The target is a putative phosphoglycerate mutase from Acaryochloridaceae, possibly one domain of the full protein. The site is a largely hydrophobic helix near its C terminus, with neighbouring loops and charged helical residues.

Target: MAEVVWIARHGHRQDYADLGWRKRAERPHDPGLSAAGVVEAQDLAQCLKSESIEHIVASPFLRTVVTAAHTATALALPIQLEAGLGEHMSSKLFKHRPEPLPVDEMADRFPQVDRLYQSQIIPPFPETEEEALARAGKALQQLLDTFSGPLLIVTHELIGKGAVWGLVNQRPPVRFPTCSLTKLVHEQGEWKMAFTGKTSHLSQPRHPIPEIWNYLLRQIVHR

Starting binder, 64 residues: RTVAEKLREASRRGIDARFDLVDEIMRDIPDPAARREAFIDALIEAMGVTDPAEADRVRRELLQ

In silico complex, binder last:
């Protein structure tokens, strides 16, 4: 049974650095990382390479897979793609269910991806925030039932929150800056949060404002 | 209640609350330049930035 869970959020998004990207993109719901986000993912990998992580499970969206791939390379581990760690299926964020790339296509691009792993949870569309929080907690619990040894999950802001809350069975304050780390430890029959939102491993100045608000500023101006 | 207080609450709640606030700002302040200014001012306030030099730096970053 896993005694430690690491939770990382994906790096800075491509569409936040390139404001025209979404108009040009074939798959605007599924941005990868910006150049700054790649540096964050590399810094994260450098931090985690000395840890005793045995399993890496990522949300199937491109930004989380790219983030996880740097750590997977550093640790020589495969990546399992779990839809239950996927973004909040918000009808405010998406008009239609956002589909990640098929697993085989993602594995062609990222050889660390395990083609044989099958998601244990497929999120409904749409989801309320509370439904997404609950789904995230269930997904992490099922991954802990499946994998023995220290686990890294790479996911999204709301889903990371739901994973913490579902596992510690409380609602402590949590933070999820891009490529931050949150660590959960199992002690005496309980899961506890050792820390949340750690960014001391990141080499570049953090954006002073959560990137979602910078993105939403553009919506305020251009709609 | 101020836009800054609404921003703090929406940040704690999640993505849907954040989009709801954007819709409210768009409805309440129809002029794009005015709503950009109001949103930026509210963000700086919500972050607790009181040093004018730091506030100017944050404003410049938001306008990029």
């Amino acid at each position: 049974m896993a005694e430690v869970v690491w939770i990382a959020r994906h790096g800075h998004r491509q569409d936040y650095a390139d404001l025209g990207w979404r108009k040009r993109a074939e798959r605007p719901h599924d941005p990868g990382l910006s150049a700054a986000g790649v540096v964050e993912a590399q810094d994260l990998a450098q931090c985690l390479k000395s840890e005793s992580i045995e399993h890496i499970v990522a949300s199937p969206f491109l930004r989380t897979v790219v983030t996880a791939a740097h750590t997977a390379t550093a640790l020589a581990l495969p990546i399992q793609l779990e839809a239950g760690l996927g973004e909040h299926m918000s009808s405010k964020l998406f008009k239609h269910r956002p589909e990640p790339l098929p697993v085989d296509e993602m594995a062609d691009r990222f050889p660390q991806v395990d083609r044989l792993y099958q998601s244990q949870i497929i999120p409904p569309f749409p989801e309320t925030e509370e439904e997404a929080l609950a789904r995230a907690g269930k997904a992490l619990q099922q991954l802990l039932d499946t994998f023995s040894g220290p686990l890294l999950i790479v996911t999204h802001e709301l889903i990371g929150k739901g994973a913490v809350w579902g596992l510690v069975n409380q609602r402590p304050p949590v933070r999820f800056p891009t490529c931050s780390l949150t660590k959960l430890v199992h002690e005496q029959g309980e899961w506890k949060m050792a820390f949340t939102g750690k960014t001391s491993h990141l080499s570049q100045p953090r954006h002073p404002i959560p990137e979602i608000w910078n993105y939403l500023l553009r919506q305020i101006v251009h709609r | 209640r101020t836009v800054a207080e609404k921003l703090r609450e929406a940040s704690r709640r999640g993505i849907d609350a954040r989009f709801d606030l954007v819709d409210e700002i768009m409805r309440d302040i129809p002029d794009p330049a005015a709503r950009r200014e109001a949103f930026i001012d509210a963000l700086i306030e919500a972050m607790g930035v009181t040093d004018p030099a730091e506030a100017d730096r944050v404003r410049r970053e938001l306008l990029q």

Every structure and effect here comes from computational prediction, not measurement. Each design mutates the parent, the best binder so far. The starting binder cannot be placed reliably on the target, so its residues have no assignable contacts.

The first design is p.Leu7Ile, in binder helix 1. Predicted binding is about level with the parent. This swap keeps size and hydrophobicity, and the pose remains uncertain.

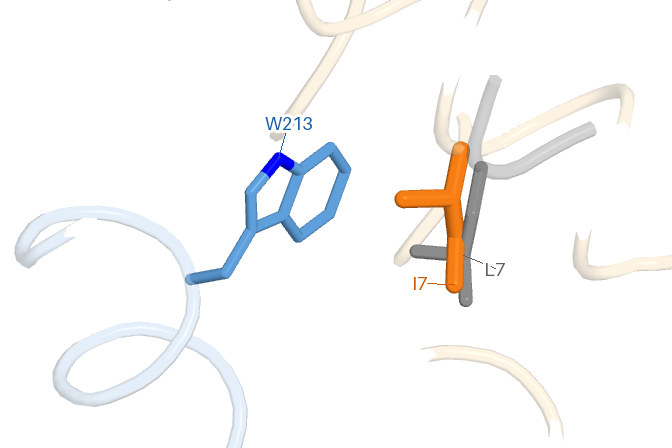
p.Leu7Ile near target Trp213, with the old side chain gray, the new one orange and target residues blue. In every panel, a dashed line is a polar contact in that particular model; only those that persist from model to model count as bonds in the text.

p.Arg35Ser/p.Gln64Asn shortens side chains in helix 3 and at the C terminus. The pair is likely detrimental to predicted binding. No dependable pose emerges, and the two effects cannot be separated.

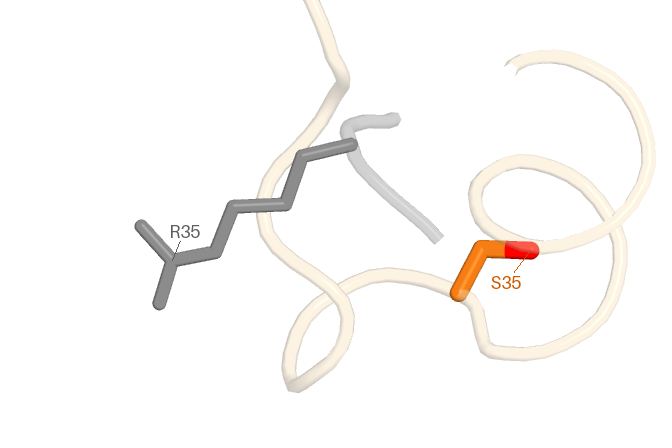
p.Arg35Ser, old binder overlaid on the new pose, with no target residue close enough to draw.

p.Arg35Tyr trades the same helix 3 charge for an aromatic ring. Its predicted effect is to reduce binding. Without a settled pose, contacts offer no explanation.

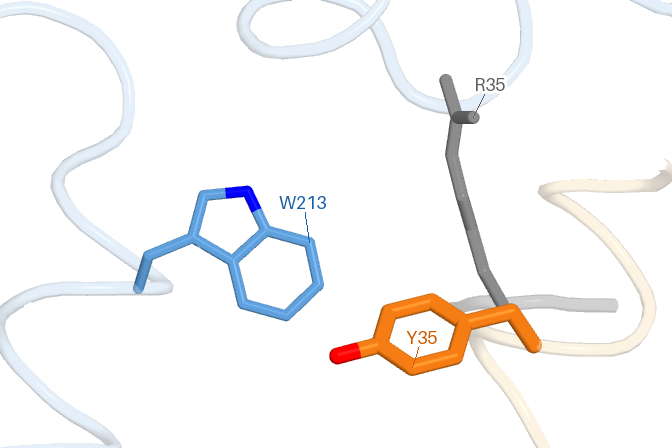
p.Arg35Tyr near target Trp213, old binder overlaid on the new pose.

p.Leu7Ala/p.Arg36Ser trims helices 1 and 3. The variant underperforms the parent in predicted binding. Its placement is unresolved, and either truncation could be responsible.

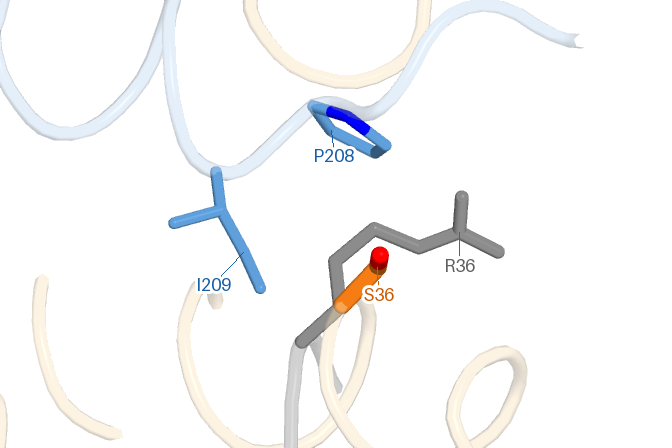
p.Arg36Ser near target Pro208 and Ile209, old binder overlaid on the new pose.

p.Arg18Ile/p.Arg35Lys removes a charge from helix 2 and keeps one in helix 3. It is predicted to be a weaker binder than the parent, again with no trustworthy interface to inspect.

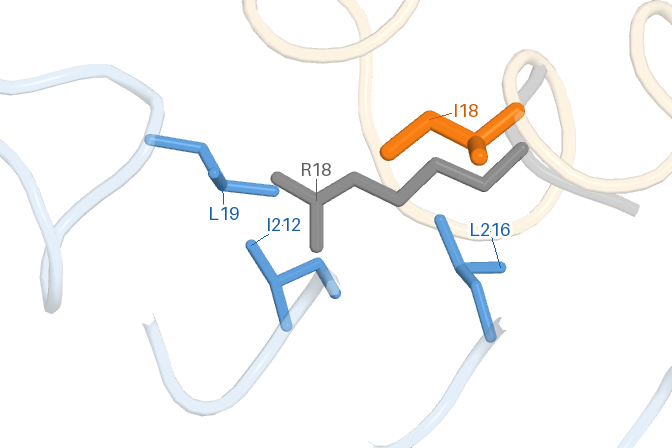
p.Arg18Ile near target Leu19, Ile212 and Leu216, old binder overlaid on the new pose.

p.Phe19Tyr/p.Leu43Ala adds a hydroxyl in helix 2 and shrinks a hydrophobe in helix 3. Computed binding goes down. Lost nonpolar bulk could matter, but the pose is too uncertain to tell.

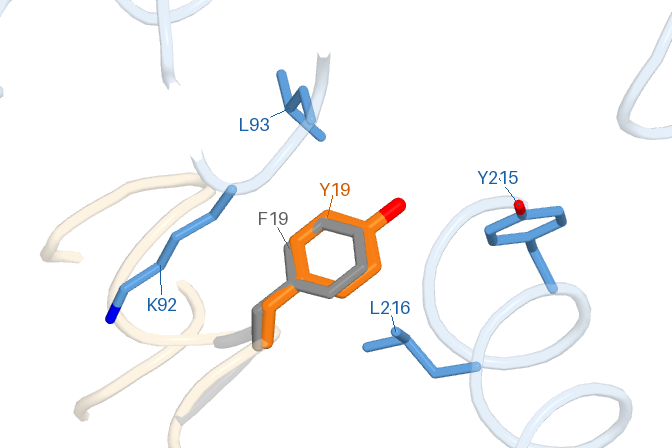
p.Phe19Tyr near target Lys92, Leu93, Tyr215 and Leu216.

p.Asp16Ile replaces a helix 2 carboxylate with a branched hydrocarbon. The model rates it detrimental to binding. The added hydrophobic surface yields no reliable docking.

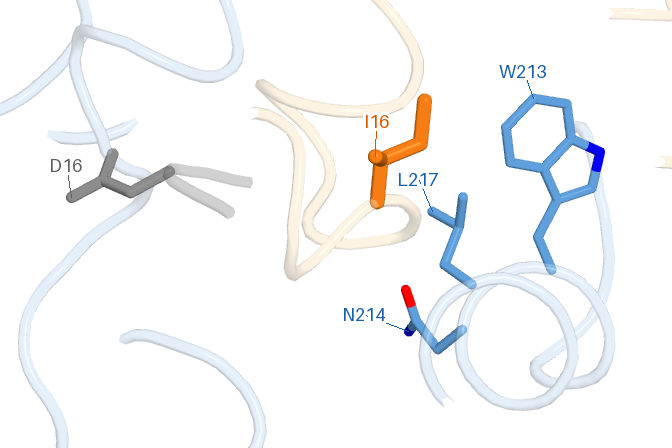
p.Asp16Ile near target Trp213, Asn214 and Leu217, old binder overlaid on the new pose.

p.Val22Asp/p.Arg35Ile puts an acid in helix 2 and a hydrophobe in helix 3. Together they reduce predicted binding, for reasons the unsettled pose cannot reveal.

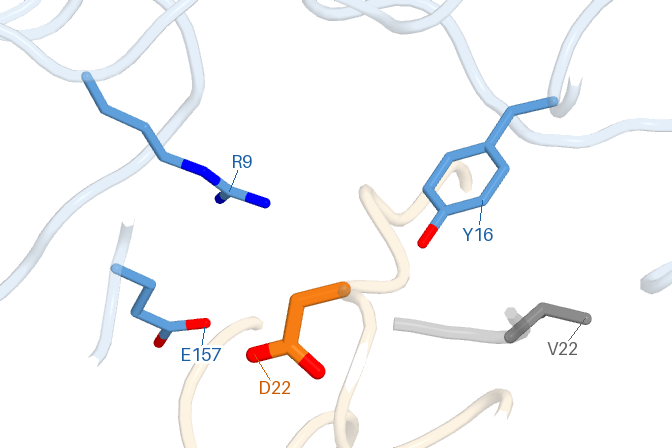
p.Val22Asp near target Arg9, Tyr16 and Glu157, old binder overlaid on the new pose.

p.Arg18Tyr/p.Leu43His brings polar rings into helices 2 and 3. Its modelled binding falls short of the parent's. No contacts can be assigned to either ring.

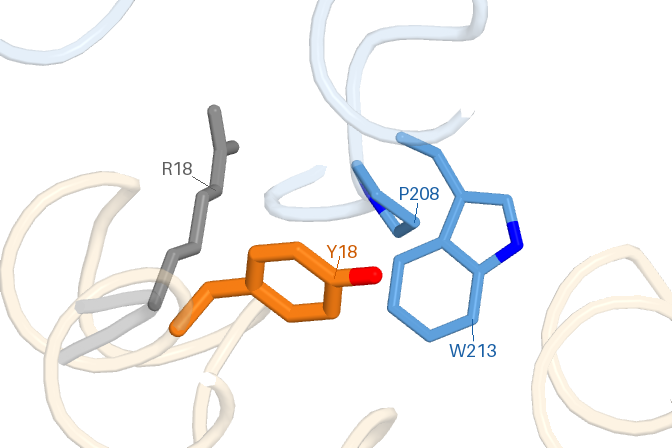
p.Arg18Tyr near target Pro208 and Trp213, old binder overlaid on the new pose.

p.Glu61Phe swaps an acid for an aromatic in helix 4. It is predicted to bind about as well as the parent and still lacks a defined pose. The starting binder remains the parent.

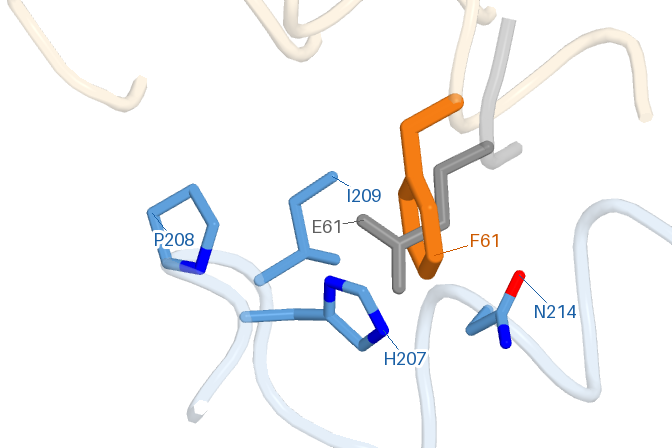
p.Glu61Phe near target His207, Pro208, Ile209 and Asn214.

p.Ser11Asp/p.Phe19Met adds an acid to helix 1 and replaces a rigid ring in helix 2 with a flexible chain. Predicted binding goes up, and this design becomes the parent. A confident pose appears: binder Asp11 hydrogen bonds to and rests against target Trp213, while binder Met19 lies against target Lys92. A carboxylate can accept a bond from the indole NH, and methionine can mould to a lysine's hydrocarbon stem. Either or both may account for the gain.

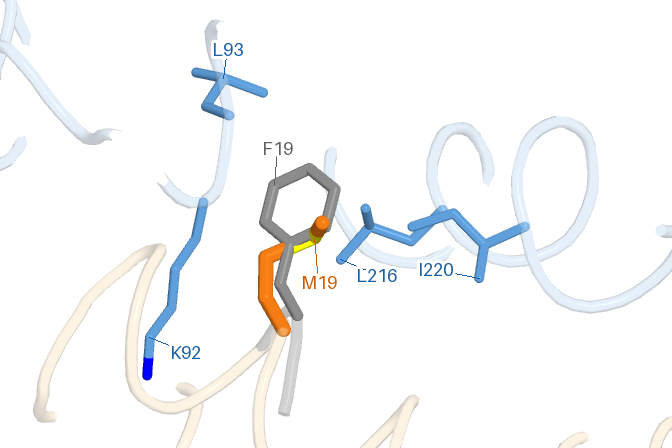
p.Phe19Met near target Lys92, Leu93, Leu216 and Ile220.

p.Leu7Ile is tried on this parent, where Leu7 touches target Trp213. It is predicted to be highly beneficial to binding and is carried forward. Ile7 still contacts Trp213, while binder Arg35 gains hydrogen bonds to the backbone of target Ile220 and Arg223. The different branching may adjust how the helices sit. The same mutation was neutral earlier, so its value seems to depend on an established interface.

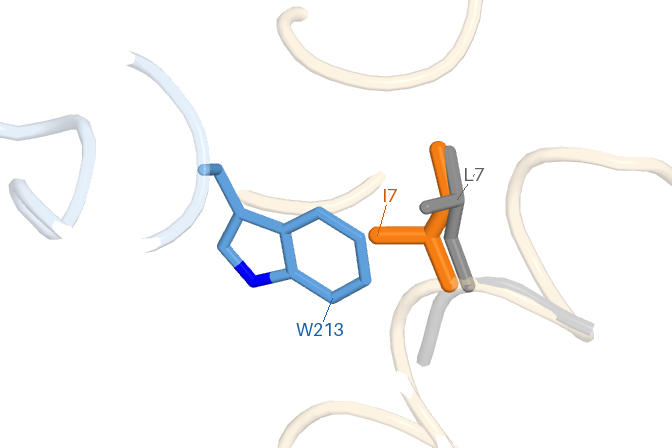
p.Leu7Ile beside target Trp213.

p.Arg18Phe alters a helix 2 residue that forms a salt bridge with target Glu157 and lies against Ile212 and Trp213. It sharply reduces predicted binding. The binder no longer docks reliably. Phenylalanine offers nonpolar surface but cannot pair with the glutamate, whereas arginine does both jobs. That fits the earlier isoleucine and tyrosine designs, though each carried a second mutation.

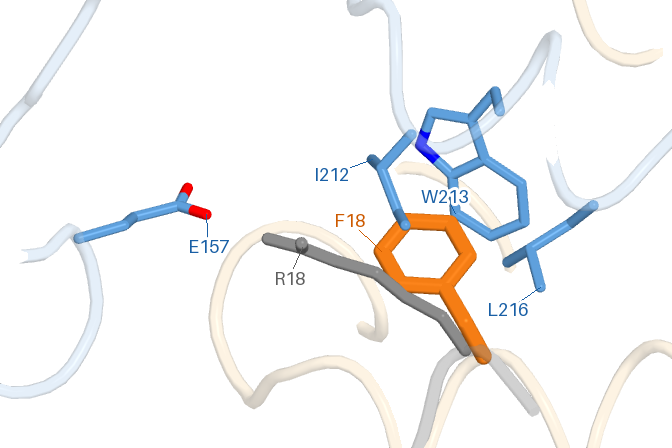
p.Arg18Phe, overlaid on the earlier design's pose, with target Glu157, Ile212, Trp213 and Leu216.

p.Val3Leu changes a helix 1 residue with no persistent target contact. The variant far outperforms the parent in predicted binding and replaces it. Leu3 makes no lasting contact either. Elsewhere, the backbone of binder Gln64 gains a hydrogen bond to target Arg218, while those of binder Asp16 and Ala17 lose theirs to target Glu129. These shifts do not clearly explain the gain; leucine's greater helix propensity may steady the binder.

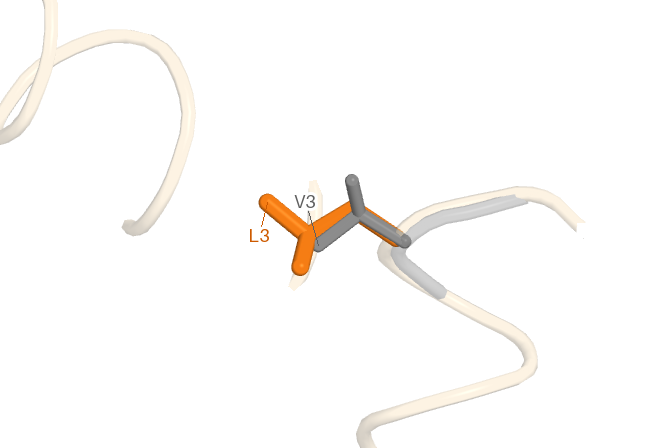
p.Val3Leu, with no target residue close enough to draw.

p.Met26Gln makes a polar substitution in helix 2, where methionine leans on target Ile220. It is predicted to be a weaker binder than the parent. Gln26 instead touches and hydrogen bonds to target Arg223. That bond probably fails to repay the lost hydrophobic contact.

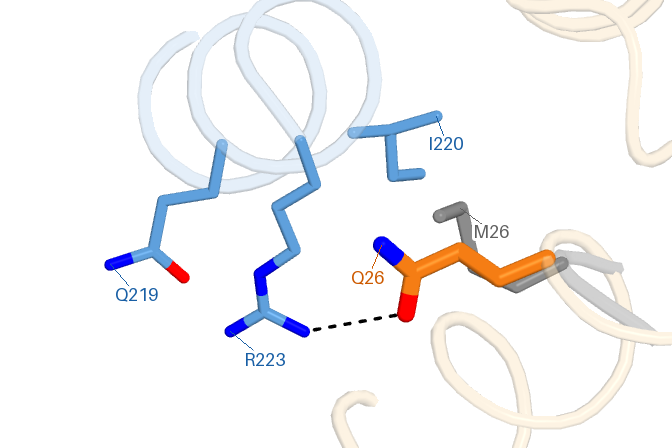
p.Met26Gln near target Gln219, Ile220 and Arg223.

p.Leu62Val shortens a helix 4 residue nestled against target Asn214 and Leu217. Computed binding drops steeply. Val62 reaches only Leu217. Binder Val58 loses target His207 and binder Gln64 loses its bond to Arg218, although the Asp16 backbone regains target Glu129. The shorter side chain, less suited to a helix, probably loosens this end of the interface.

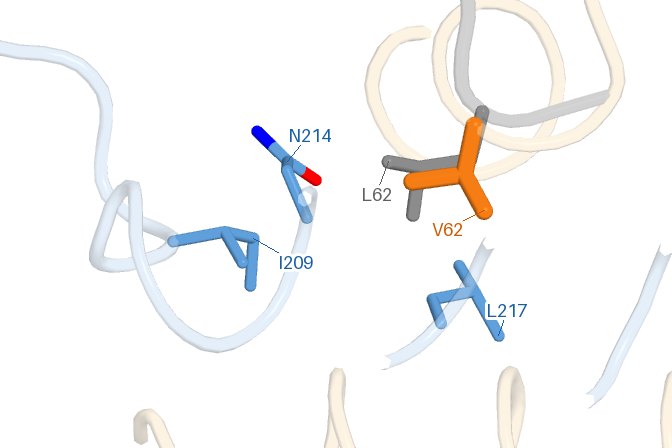
p.Leu62Val near target Ile209, Asn214 and Leu217.

p.Ala10Asp changes a helix 1 residue whose methyl group sits against target Trp213. The prediction marks it as severely detrimental to binding. The pose becomes uncertain, probably because a larger, charged group is forced against the ring. Aspartate is accommodated at neighbouring position 11, where it has a hydrogen bond to make.

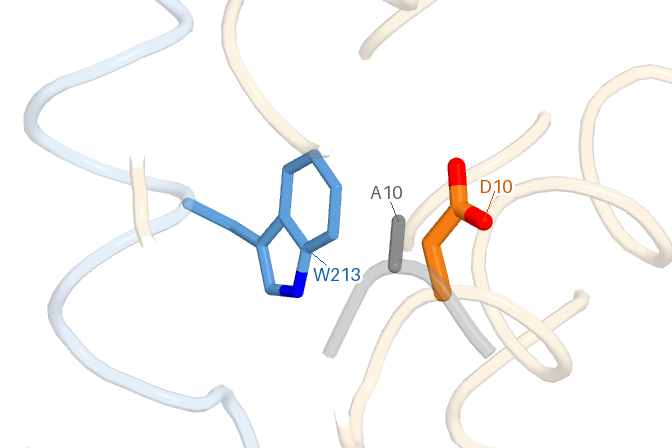
p.Ala10Asp beside target Trp213.

The best design overall is p.Val3Leu/p.Leu7Ile/p.Ser11Asp/p.Phe19Met, with a confident modelled interface and far better predicted binding than the start.

Final binder: RTLAEKIREADRRGIDARMDLVDEIMRDIPDPAARREAFIDALIEAMGVTDPAEADRVRRELLQ

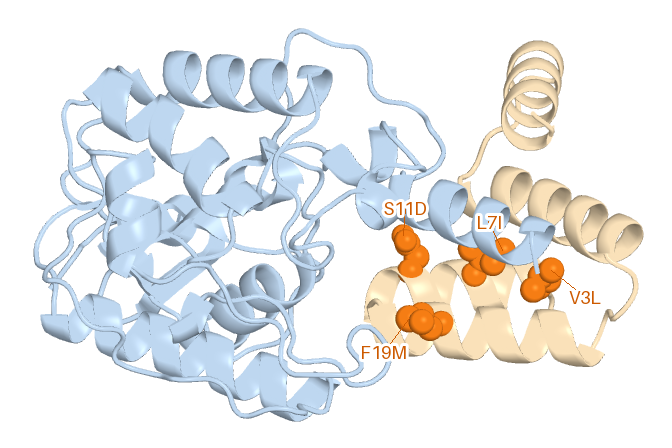
The final complex, target pale blue and binder pale orange, with side chains that differ from the start as orange spheres.

The predictions favor a binder that surrounds target Trp213 with isoleucine at position 7, a small nonpolar residue at 10, a hydrogen bond acceptor at 11 and arginine at 18, which also pairs with target Glu157. They favor hydrophobic cover along the rest of that target helix: binder Met26 on Ile220 and a full-length Leu62 on Asn214 and Leu217. Binder Val22, Phe39, Ile40 and Leu43 extend this cover in the model, though none is tested alone.

At the edges, binder Met19 and Asp20 meet target Lys92, binder Arg13 pairs with target Glu129, and the binder's C-terminal backbone bonds to target Arg218. Binder Arg35 rests on target Ile220, and every design replacing it fared worse, albeit before any pose was settled. Away from the interface, leucine is favored over valine at position 3. The predictions argue against charge at binder position 10, an uncharged ring at 18, a polar side chain at 26 and a shorter one at 62.